Single-residue replacements in an antibody Fv against UPF0250 protein M301_2609

Target, UPF0250 protein M301_2609 from Pseudomonadota: MADIEPHTAPPLIDFPTDFPIKVMGNTESQFPETVILLIQTIVPTFNPENIESRISSSGKYTSLTCTVRVESQVQLDDIYRLISAHPLVKFAL

Starting Fv: VH: EVQLVQSGAEVKKPGESLKISCKGSGYSFSKNQIGWVRQMPGKGLEWMGYIIALIDVIRYSEKFKVQVTISADKSISTAYLQWSSLKASDTAMYYCARRELLKNPATGYKVWGQGTLVTVSS VL: DIVMTQTPLSLSVTPGQPASISCRSSQSSVYSGEYILLHWYLQKPGQSPQLLIYEASKRASGVPDRFSGSGSGTDFTLKISRVEAEDVGVYYCMQMRTEPETFGQGTKVEIK

Predicted starting complex, target first:
Amino acid sequence: MADIEPHTAPPLIDFPTDFPIKVMGNTESQFPETVILLIQTIVPTFNPENIESRISSSGKYTSLTCTVRVESQVQLDDIYRLISAHPLVKFAL
Amino acid sequence: EVQLVQSGAEVKKPGESLKISCKGSGYSFSKNQIGWVRQMPGKGLEWMGYIIALIDVIRYSEKFKVQVTISADKSISTAYLQWSSLKASDTAMYYCARRELLKNPATGYKVWGQGTLVTVSS
Amino acid sequence: DIVMTQTPLSLSVTPGQPASISCRSSQSSVYSGEYILLHWYLQKPGQSPQLLIYEASKRASGVPDRFSGSGSGTDFTLKISRVEAEDVGVYYCMQMRTEPETFGQGTKVEIK
Repeated sequence: MADIEPHTAPPLIDFPTDFPIKVMGNTESQFPETVILLIQTIVPTFNPENIESRISSSGKYTSLTCTVRVESQVQLDDIYRLISAHPLVKFAL
Repeated sequence: EVQLVQSGAEVKKPGESLKISCKGSGYSFSKNQIGWVRQMPGKGLEWMGYIIALIDVIRYSEKFKVQVTISADKSISTAYLQWSSLKASDTAMYYCARRELLKNPATGYKVWGQGTLVTVSS
Repeated sequence: DIVMTQTPLSLSVTPGQPASISCRSSQSSVYSGEYILLHWYLQKPGQSPQLLIYEASKRASGVPDRFSGSGSGTDFTLKISRVEAEDVGVYYCMQMRTEPETFGQGTKVEIK
């Protein structure tokens, strides 16, 4: 992408919205619950039924797509900060 | 049945340290929000903060974050509230309370401990 | 911080008569998506608080149907259709949408 200034970039998200947060980590039993609890810290009513789970072809990694009702960019940023800092999370997109 | 059992009443002097406890159910303990609530004599309820032990998340009310430390020991299903140096104004009843997460996150604090009375007198 | 204001702060009620307690939030929303993070607690004399109503209108397990909650926006109401002796205590509303979580000042209900 060419160099663009932040204040001239198109808006990414209109709030409120249902936003798909993808979270990757090593496959283990505590990983899904950990991600759910991290999201619920920022969005207390996040419904865990809004998660799609996929396991890599090798079985080593689990990807969770968590559809979260987010109400602001600040809230969304807080979710990513908290999730990304946790040791079980390899990355979040 | 989930229960929260708190440590007994304490009588302390200003400047002393104190750690009070709240013991609950095993596995479900660490996956739930365990909150602390202060009630000063003759006054209402004040939220102090909470811990979610499984994920090591601790949140504080701004009013209390430099006055107390919240912690937990998952291996014995116990949350703690701790002061390094008590003041007379810390005299109050302290409750722990459990809020369900995961499947039922919107129900509030459903289970409460019996309270720990802390008296700080010179 | 969201301030929760209860009125009245004290009620003296003849047994069998209705009671109504108002709770107003200082900000327009205690909502998270479809959920209302506004709850009611009862603290009977000498006891811990107990959950009475959650999400503004849903009765907790074991709560008699003479208790009802309603409201929207910033204005919420707890009603007791016929007050009984066991209903004495202090009633608190609480919001859990925004940290710090906050309680109302409490409404003391007594029997005449």

The site comprises a helical stretch of the target that includes Glu33, Leu37 and Thr41, the following loop at Pro44 and Thr45, and a second loop at Glu71. In the starting design, the heavy-chain loops lie mainly against the helix, while the light chain meets the two target loops. All structures and binding outcomes here are computational estimates, and none has been measured.

Binder residues are labelled VH or VL and numbered sequentially along each chain. Each step makes one replacement in the working design, meaning the best design so far, and is compared with it.

Step 1. Valine in place of VH Leu101 is predicted to be strongly unfavorable for binding the target. The leucine, in CDR-H3, rests against target Leu37 on the helix, whereas the valine variant cannot be placed on the target with confidence. Valine is also hydrophobic, but it is shorter and branches nearer the backbone, so it probably fails to reach across the same gap. Leucine is retained.

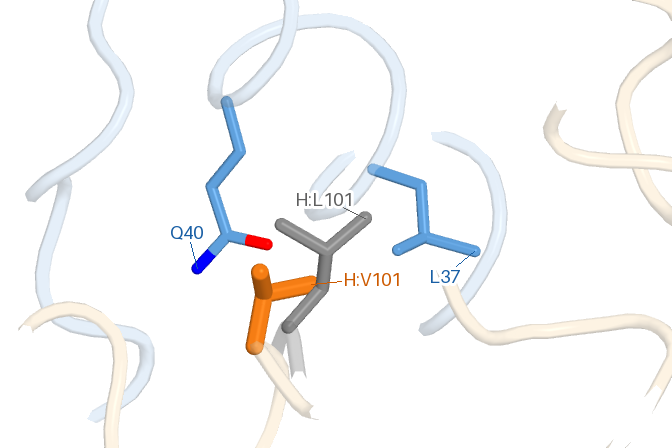
Valine (orange) in place of VH Leu101 (gray), with target Leu37 and Gln40 in blue. Here and below, any dashes link polar atoms that lie close in one sampled model; the text follows the consensus of the predictions, so the two can differ.

Step 2. In this model, glycine in place of VH Leu102 appears to leave the binder much worse at binding the target. This CDR-H3 leucine lies against target Ile36 and Leu37, and its backbone forms a hydrogen bond to target Gln40. With glycine, no reliable complex emerges. Removing the side chain takes away a nonpolar surface and may also loosen the backbone that makes the hydrogen bond. The working design is unchanged.

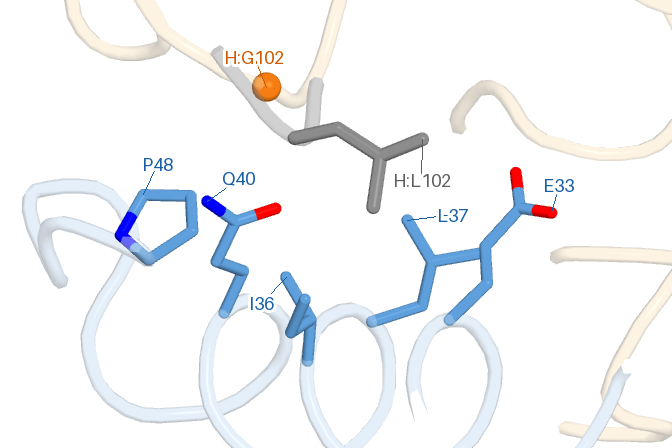
Glycine in place of VH Leu102, with target Glu33, Ile36, Leu37, Gln40 and Pro48.

Step 3. The computed outcome of valine in place of VH Lys31 is essentially no change in engagement of the target. The lysine, in CDR-H1, lies along target Glu33 and forms a salt bridge with it. Valine touches target Leu37 instead, while VH Tyr27 takes up contact with target Glu33 and VH Arg59 parts from target Thr41. The new packing may roughly offset what is lost, which suggests that the salt bridge is dispensable. With no advantage to valine, lysine stays.

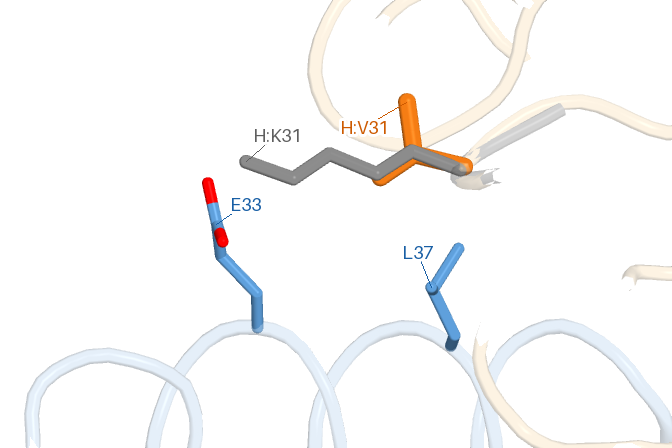
Valine in place of VH Lys31, with target Glu33 and Leu37.

Step 4. Phenylalanine in place of VH Ile55 is modelled as highly unfavorable for binding. The isoleucine, in CDR-H2, nestles against target Thr34, Leu37 and Leu38, which lie on adjacent turns of the helix. The phenylalanine variant has no well-defined position on the target. A large, rigid ring is probably the wrong shape for a surface that accommodates a compact branched chain, and the replacement is set aside.

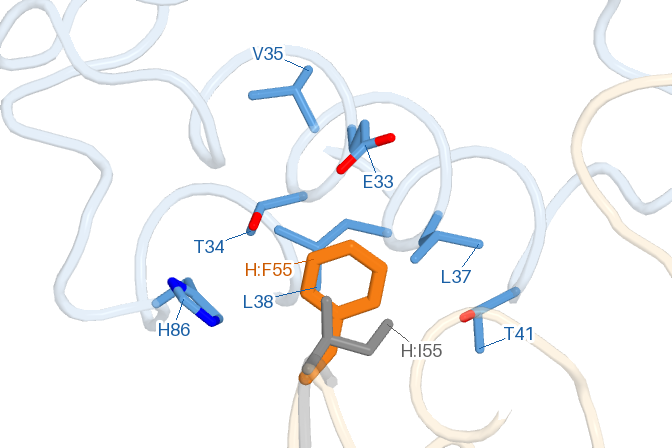
Phenylalanine in place of VH Ile55, overlaid on the earlier design's pose, with target residues including Thr34, Leu37, Leu38 and His86.

Step 5. Tyrosine in place of VH Ile55 appears, in this model, to make the Fv far worse at binding the target. The isoleucine contacts with target Thr34, Leu37 and Leu38 again give way to an uncertain arrangement. Adding a hydroxyl does not rescue the aromatic ring, so the bulk and shape that tyrosine shares with phenylalanine are the likelier problem. Isoleucine is kept.

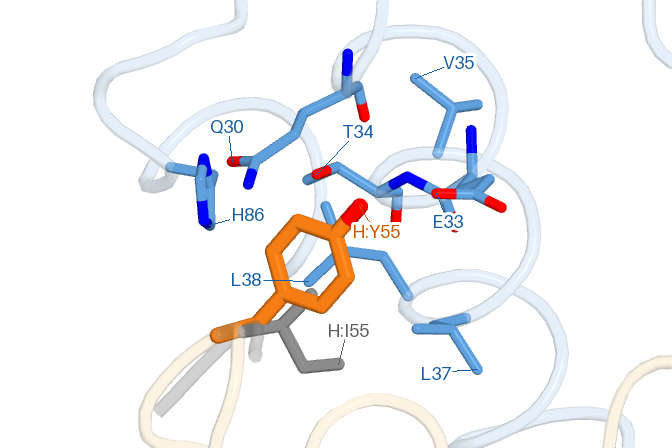
Tyrosine in place of VH Ile55, overlaid on the earlier design's pose, with target residues including Gln30, Thr34, Leu37 and Leu38.

Step 6. The predicted outcome of leucine in place of VH Lys31 is a large loss in engagement of the target. Lysine pairs with target Glu33, and the leucine variant yields no trustworthy complex. Loss of the salt bridge cannot be the whole explanation, because valine gives it up at no evident cost. The longer, differently branched leucine may be unable to settle against target Leu37 as valine does, although the contacts do not establish this. Lysine remains.

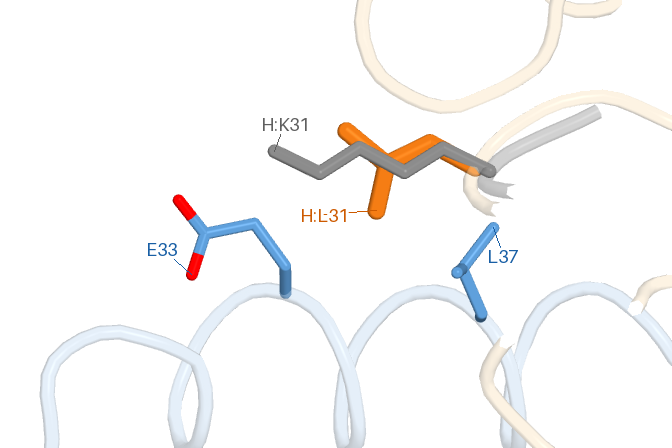
Leucine in place of VH Lys31, with target Glu33 and Leu37.

Step 7. Threonine in place of VL Leu37 is computed to be unfavorable for binding the target. This CDR-L1 leucine covers target Pro44 and Thr45 in the loop after the helix. With threonine, the placement of the Fv becomes uncertain. A shorter, more polar side chain is plausibly a poorer partner for the nonpolar proline ring, and the working design keeps leucine.

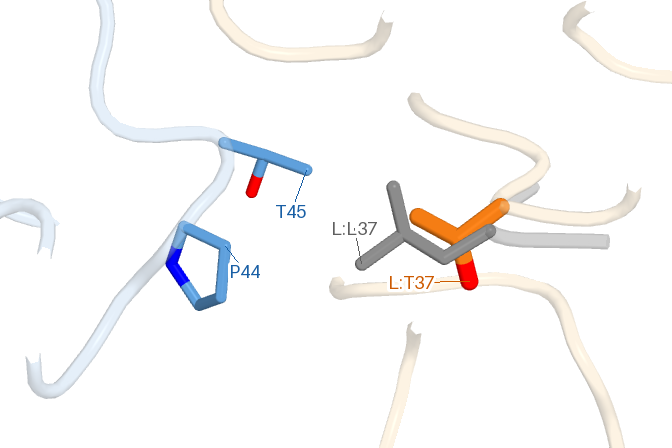
Threonine in place of VL Leu37, with target Pro44 and Thr45.

Step 8. In this model, aspartate in place of VL Gly33 appears to leave the binder better at binding the target. The glycine, in CDR-L1, only grazes target Glu71, and the aspartate makes no persistent contact of its own at this stage. Its neighbors gain instead: VL Tyr31 now lies against target Arg69, and VL Ser32 forms a backbone hydrogen bond with target Glu71. Aspartate allows less backbone freedom than glycine and may hold the loop in a shape that suits these contacts. It is carried into the working design.

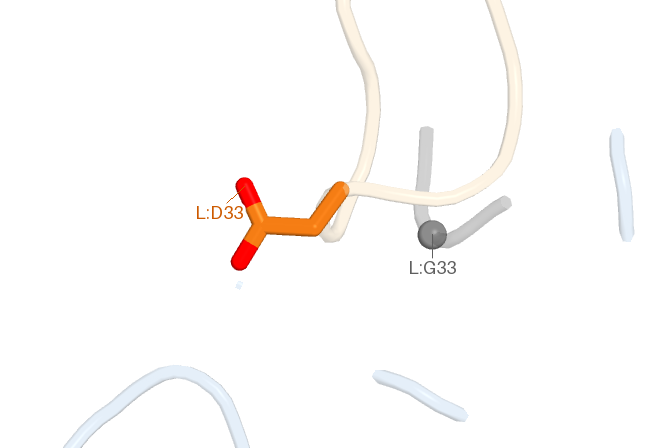
Aspartate in place of VL Gly33, with the earlier binder overlaid on the new pose and no target residue near enough to show.

Step 9. For serine in place of VH Leu54, the expected outcome is a large loss in engagement of the target. The leucine is one of the CDR-H2 side chains gathered around target Leu37, and the serine variant cannot be reliably positioned. Small and polar, serine probably leaves a gap in this hydrophobic cluster. The replacement is not kept.

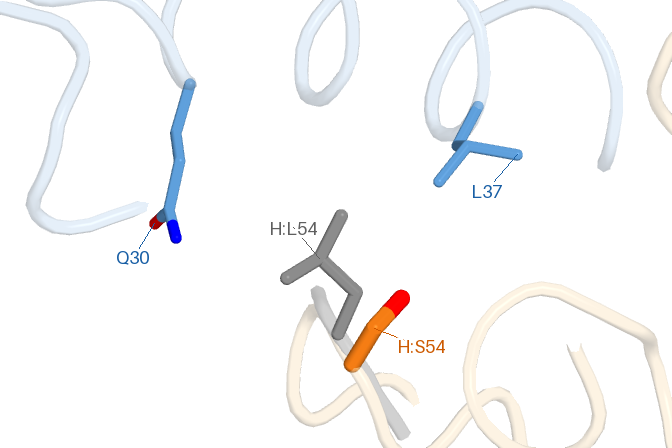
Serine in place of VH Leu54, with target Gln30 and Leu37.

Step 10. Lysine in place of VH Leu54 is predicted to be very unfavorable for binding. Where leucine meets target Leu37, lysine gives no dependable model of the interface. It has the length that serine lacks, but it is flexible and ends in a charge that is costly to bury. Together the two variants suggest that this position needs nonpolar bulk, and leucine stays.

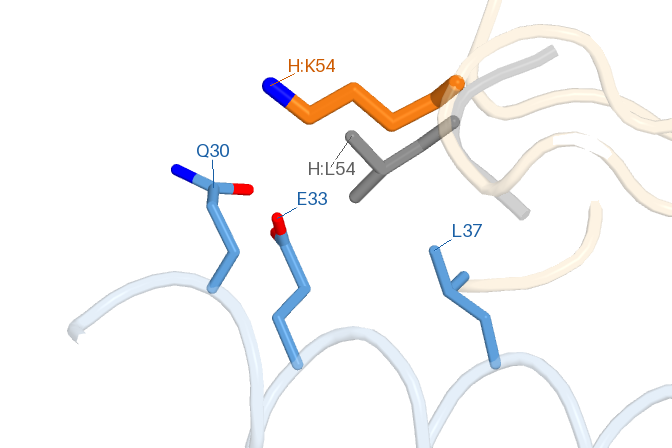
Lysine in place of VH Leu54, with target Gln30, Glu33 and Leu37.

Step 11. As modelled, threonine in place of VH Ala106 appears to leave the binder much better at binding the target. The alanine, in CDR-H3, only brushes target Pro44 and Thr45, whereas threonine sits against target Thr45. Its added methyl and hydroxyl groups probably fill space that alanine leaves empty, and its branching may steady the loop. Threonine joins VL Asp33 in the working design.

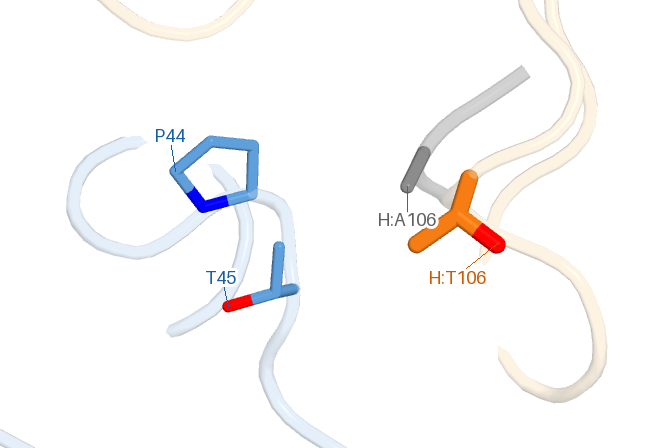
Threonine in place of VH Ala106, with target Pro44 and Thr45.

Step 12. The computed outcome of glycine in place of VL Glu34 is an improvement in engagement of the target. Neither residue at this CDR-L1 position touches the target consistently, so direct contacts do not explain the result. Glycine might ease a turn in the loop, or it might help by removing a negative charge next to VL Asp33. The replacement is carried forward.

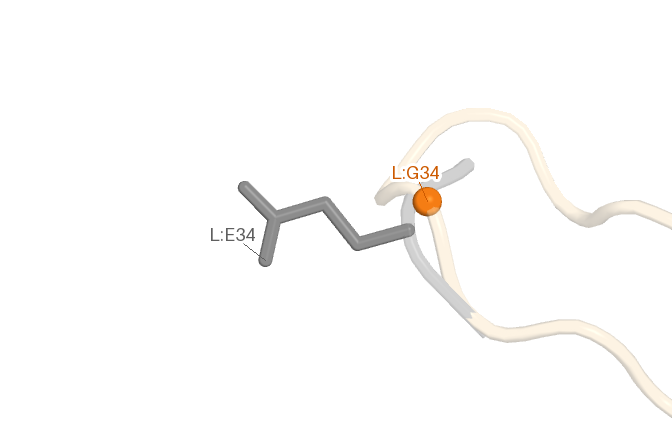
Glycine in place of VL Glu34, with no target residue near enough to show.

Step 13. Glutamate in place of VH Arg59 is expected to be strongly unfavorable for binding the target. The arginine, in CDR-H2, leans on target Thr41, and no convincing bound arrangement is found with glutamate. The replacement both shortens the side chain and reverses its charge. Arginine makes no salt bridge to the target, so lost packing or a broader electrostatic change may be responsible, and this variant cannot separate the two. Arginine is retained.

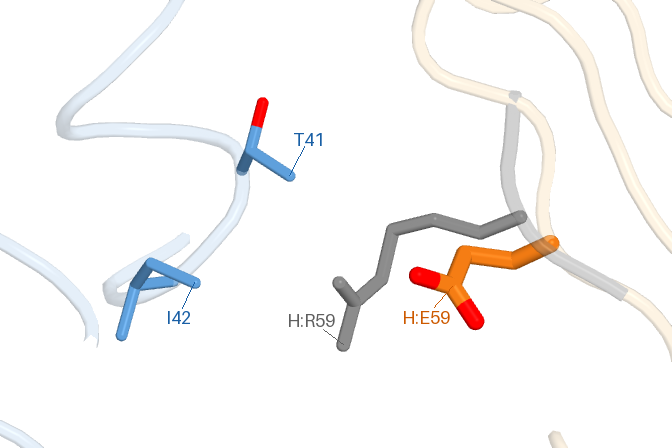
Glutamate in place of VH Arg59, with target Thr41 and Ile42.

Step 14. In this model, leucine in place of VL Asp33 appears to leave the binder far worse at binding the target. In the present working design, the aspartate contacts target Thr45 and Arg69 and forms a hydrogen bond to the threonine. Leucine keeps only the contact with target Arg69. Elsewhere, VH Arg59 leaves target Thr41, VH Arg99 loses its hydrogen bond to the backbone of target Pro44, and VH Pro105 shifts from target Thr45 to Pro44. A leucine side chain cannot form hydrogen bonds, and losing this polar anchor may disturb the seating of both chains. Aspartate stays.

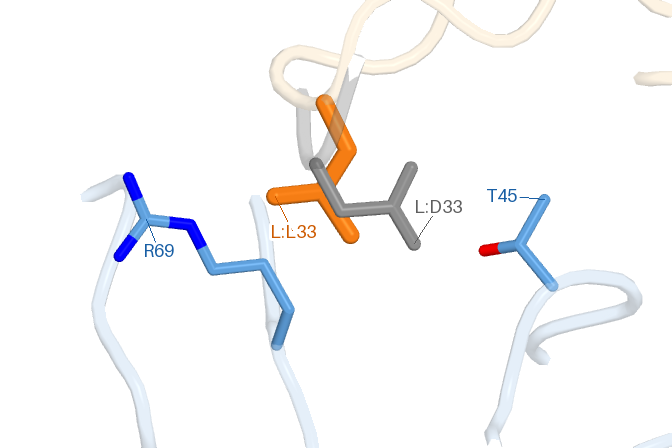
Leucine in place of VL Asp33, with target Thr45 and Arg69.

Step 15. The predicted outcome of methionine in place of VH Tyr50 is no appreciable change in engagement of the target. The tyrosine, in CDR-H2, has only a glancing contact with target Thr41, and methionine makes no lasting one. The ring and its hydroxyl seem to contribute little to the interface. The working design keeps tyrosine.

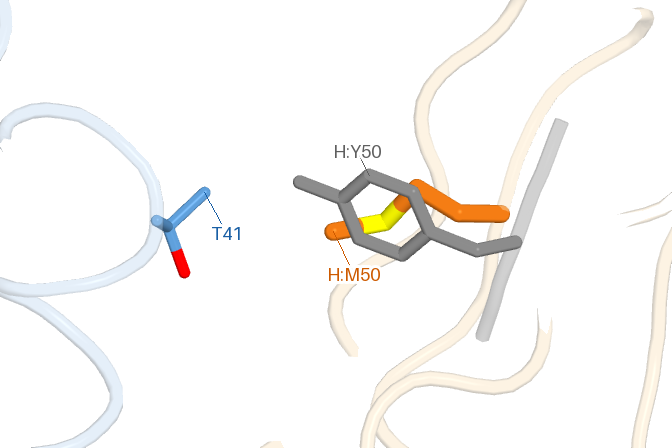
Methionine in place of VH Tyr50, with target Thr41.

The best design of the series is that of step 12, which carries VH Thr106, VL Asp33 and VL Gly34. It is predicted to bind far better than the starting Fv, and its interface is modelled with confidence.

Its sequence: VH: EVQLVQSGAEVKKPGESLKISCKGSGYSFSKNQIGWVRQMPGKGLEWMGYIIALIDVIRYSEKFKVQVTISADKSISTAYLQWSSLKASDTAMYYCARRELLKNPTTGYKVWGQGTLVTVSS VL: DIVMTQTPLSLSVTPGQPASISCRSSQSSVYSDGYILLHWYLQKPGQSPQLLIYEASKRASGVPDRFSGSGSGTDFTLKISRVEAEDVGVYYCMQMRTEPETFGQGTKVEIK

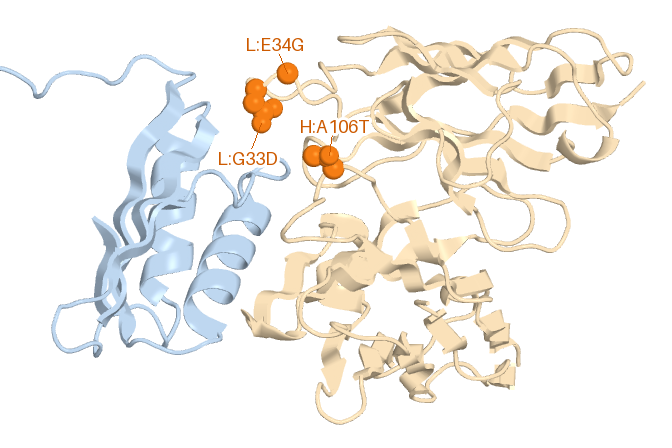
The whole final complex, with the target in pale blue, the binder in pale orange and the side chains that differ from the start as orange spheres.

On the target helix, the predictions favor aliphatic side chains around Leu37, supplied by VH Ile52, Leu54, Ile55, Leu101 and Leu102. Shape appears to matter along with hydrophobicity. The replacements to avoid are smaller residues at VH 101 and 102, aromatic rings at VH 55, and polar or charged residues at VH 54. Beside this cluster, arginine is preferred to glutamate at VH 59, against target Thr41. VH 31 accepts lysine or valine but not leucine, and VH 50 accepts tyrosine or methionine.

Around target Pro44 and Thr45, the predictions favor threonine over alanine at VH 106 and leucine over threonine at VL 37, with VH Arg99 bonding to the target backbone. VL 33 is best served by aspartate, a short hydrogen-bond acceptor, rather than glycine or leucine, and VL 34 by glycine rather than glutamate. With these residues in place, VL Tyr31 and Ser32 make hydrogen bonds across target Arg69, Glu71 and Gln75, and VL Arg97 forms a salt bridge with target Glu71, although no replacement tests those binder positions. Overall, the predictions favor a closely fitted nonpolar surface against the helix and a more polar, hydrogen-bonding surface against the loops beside it.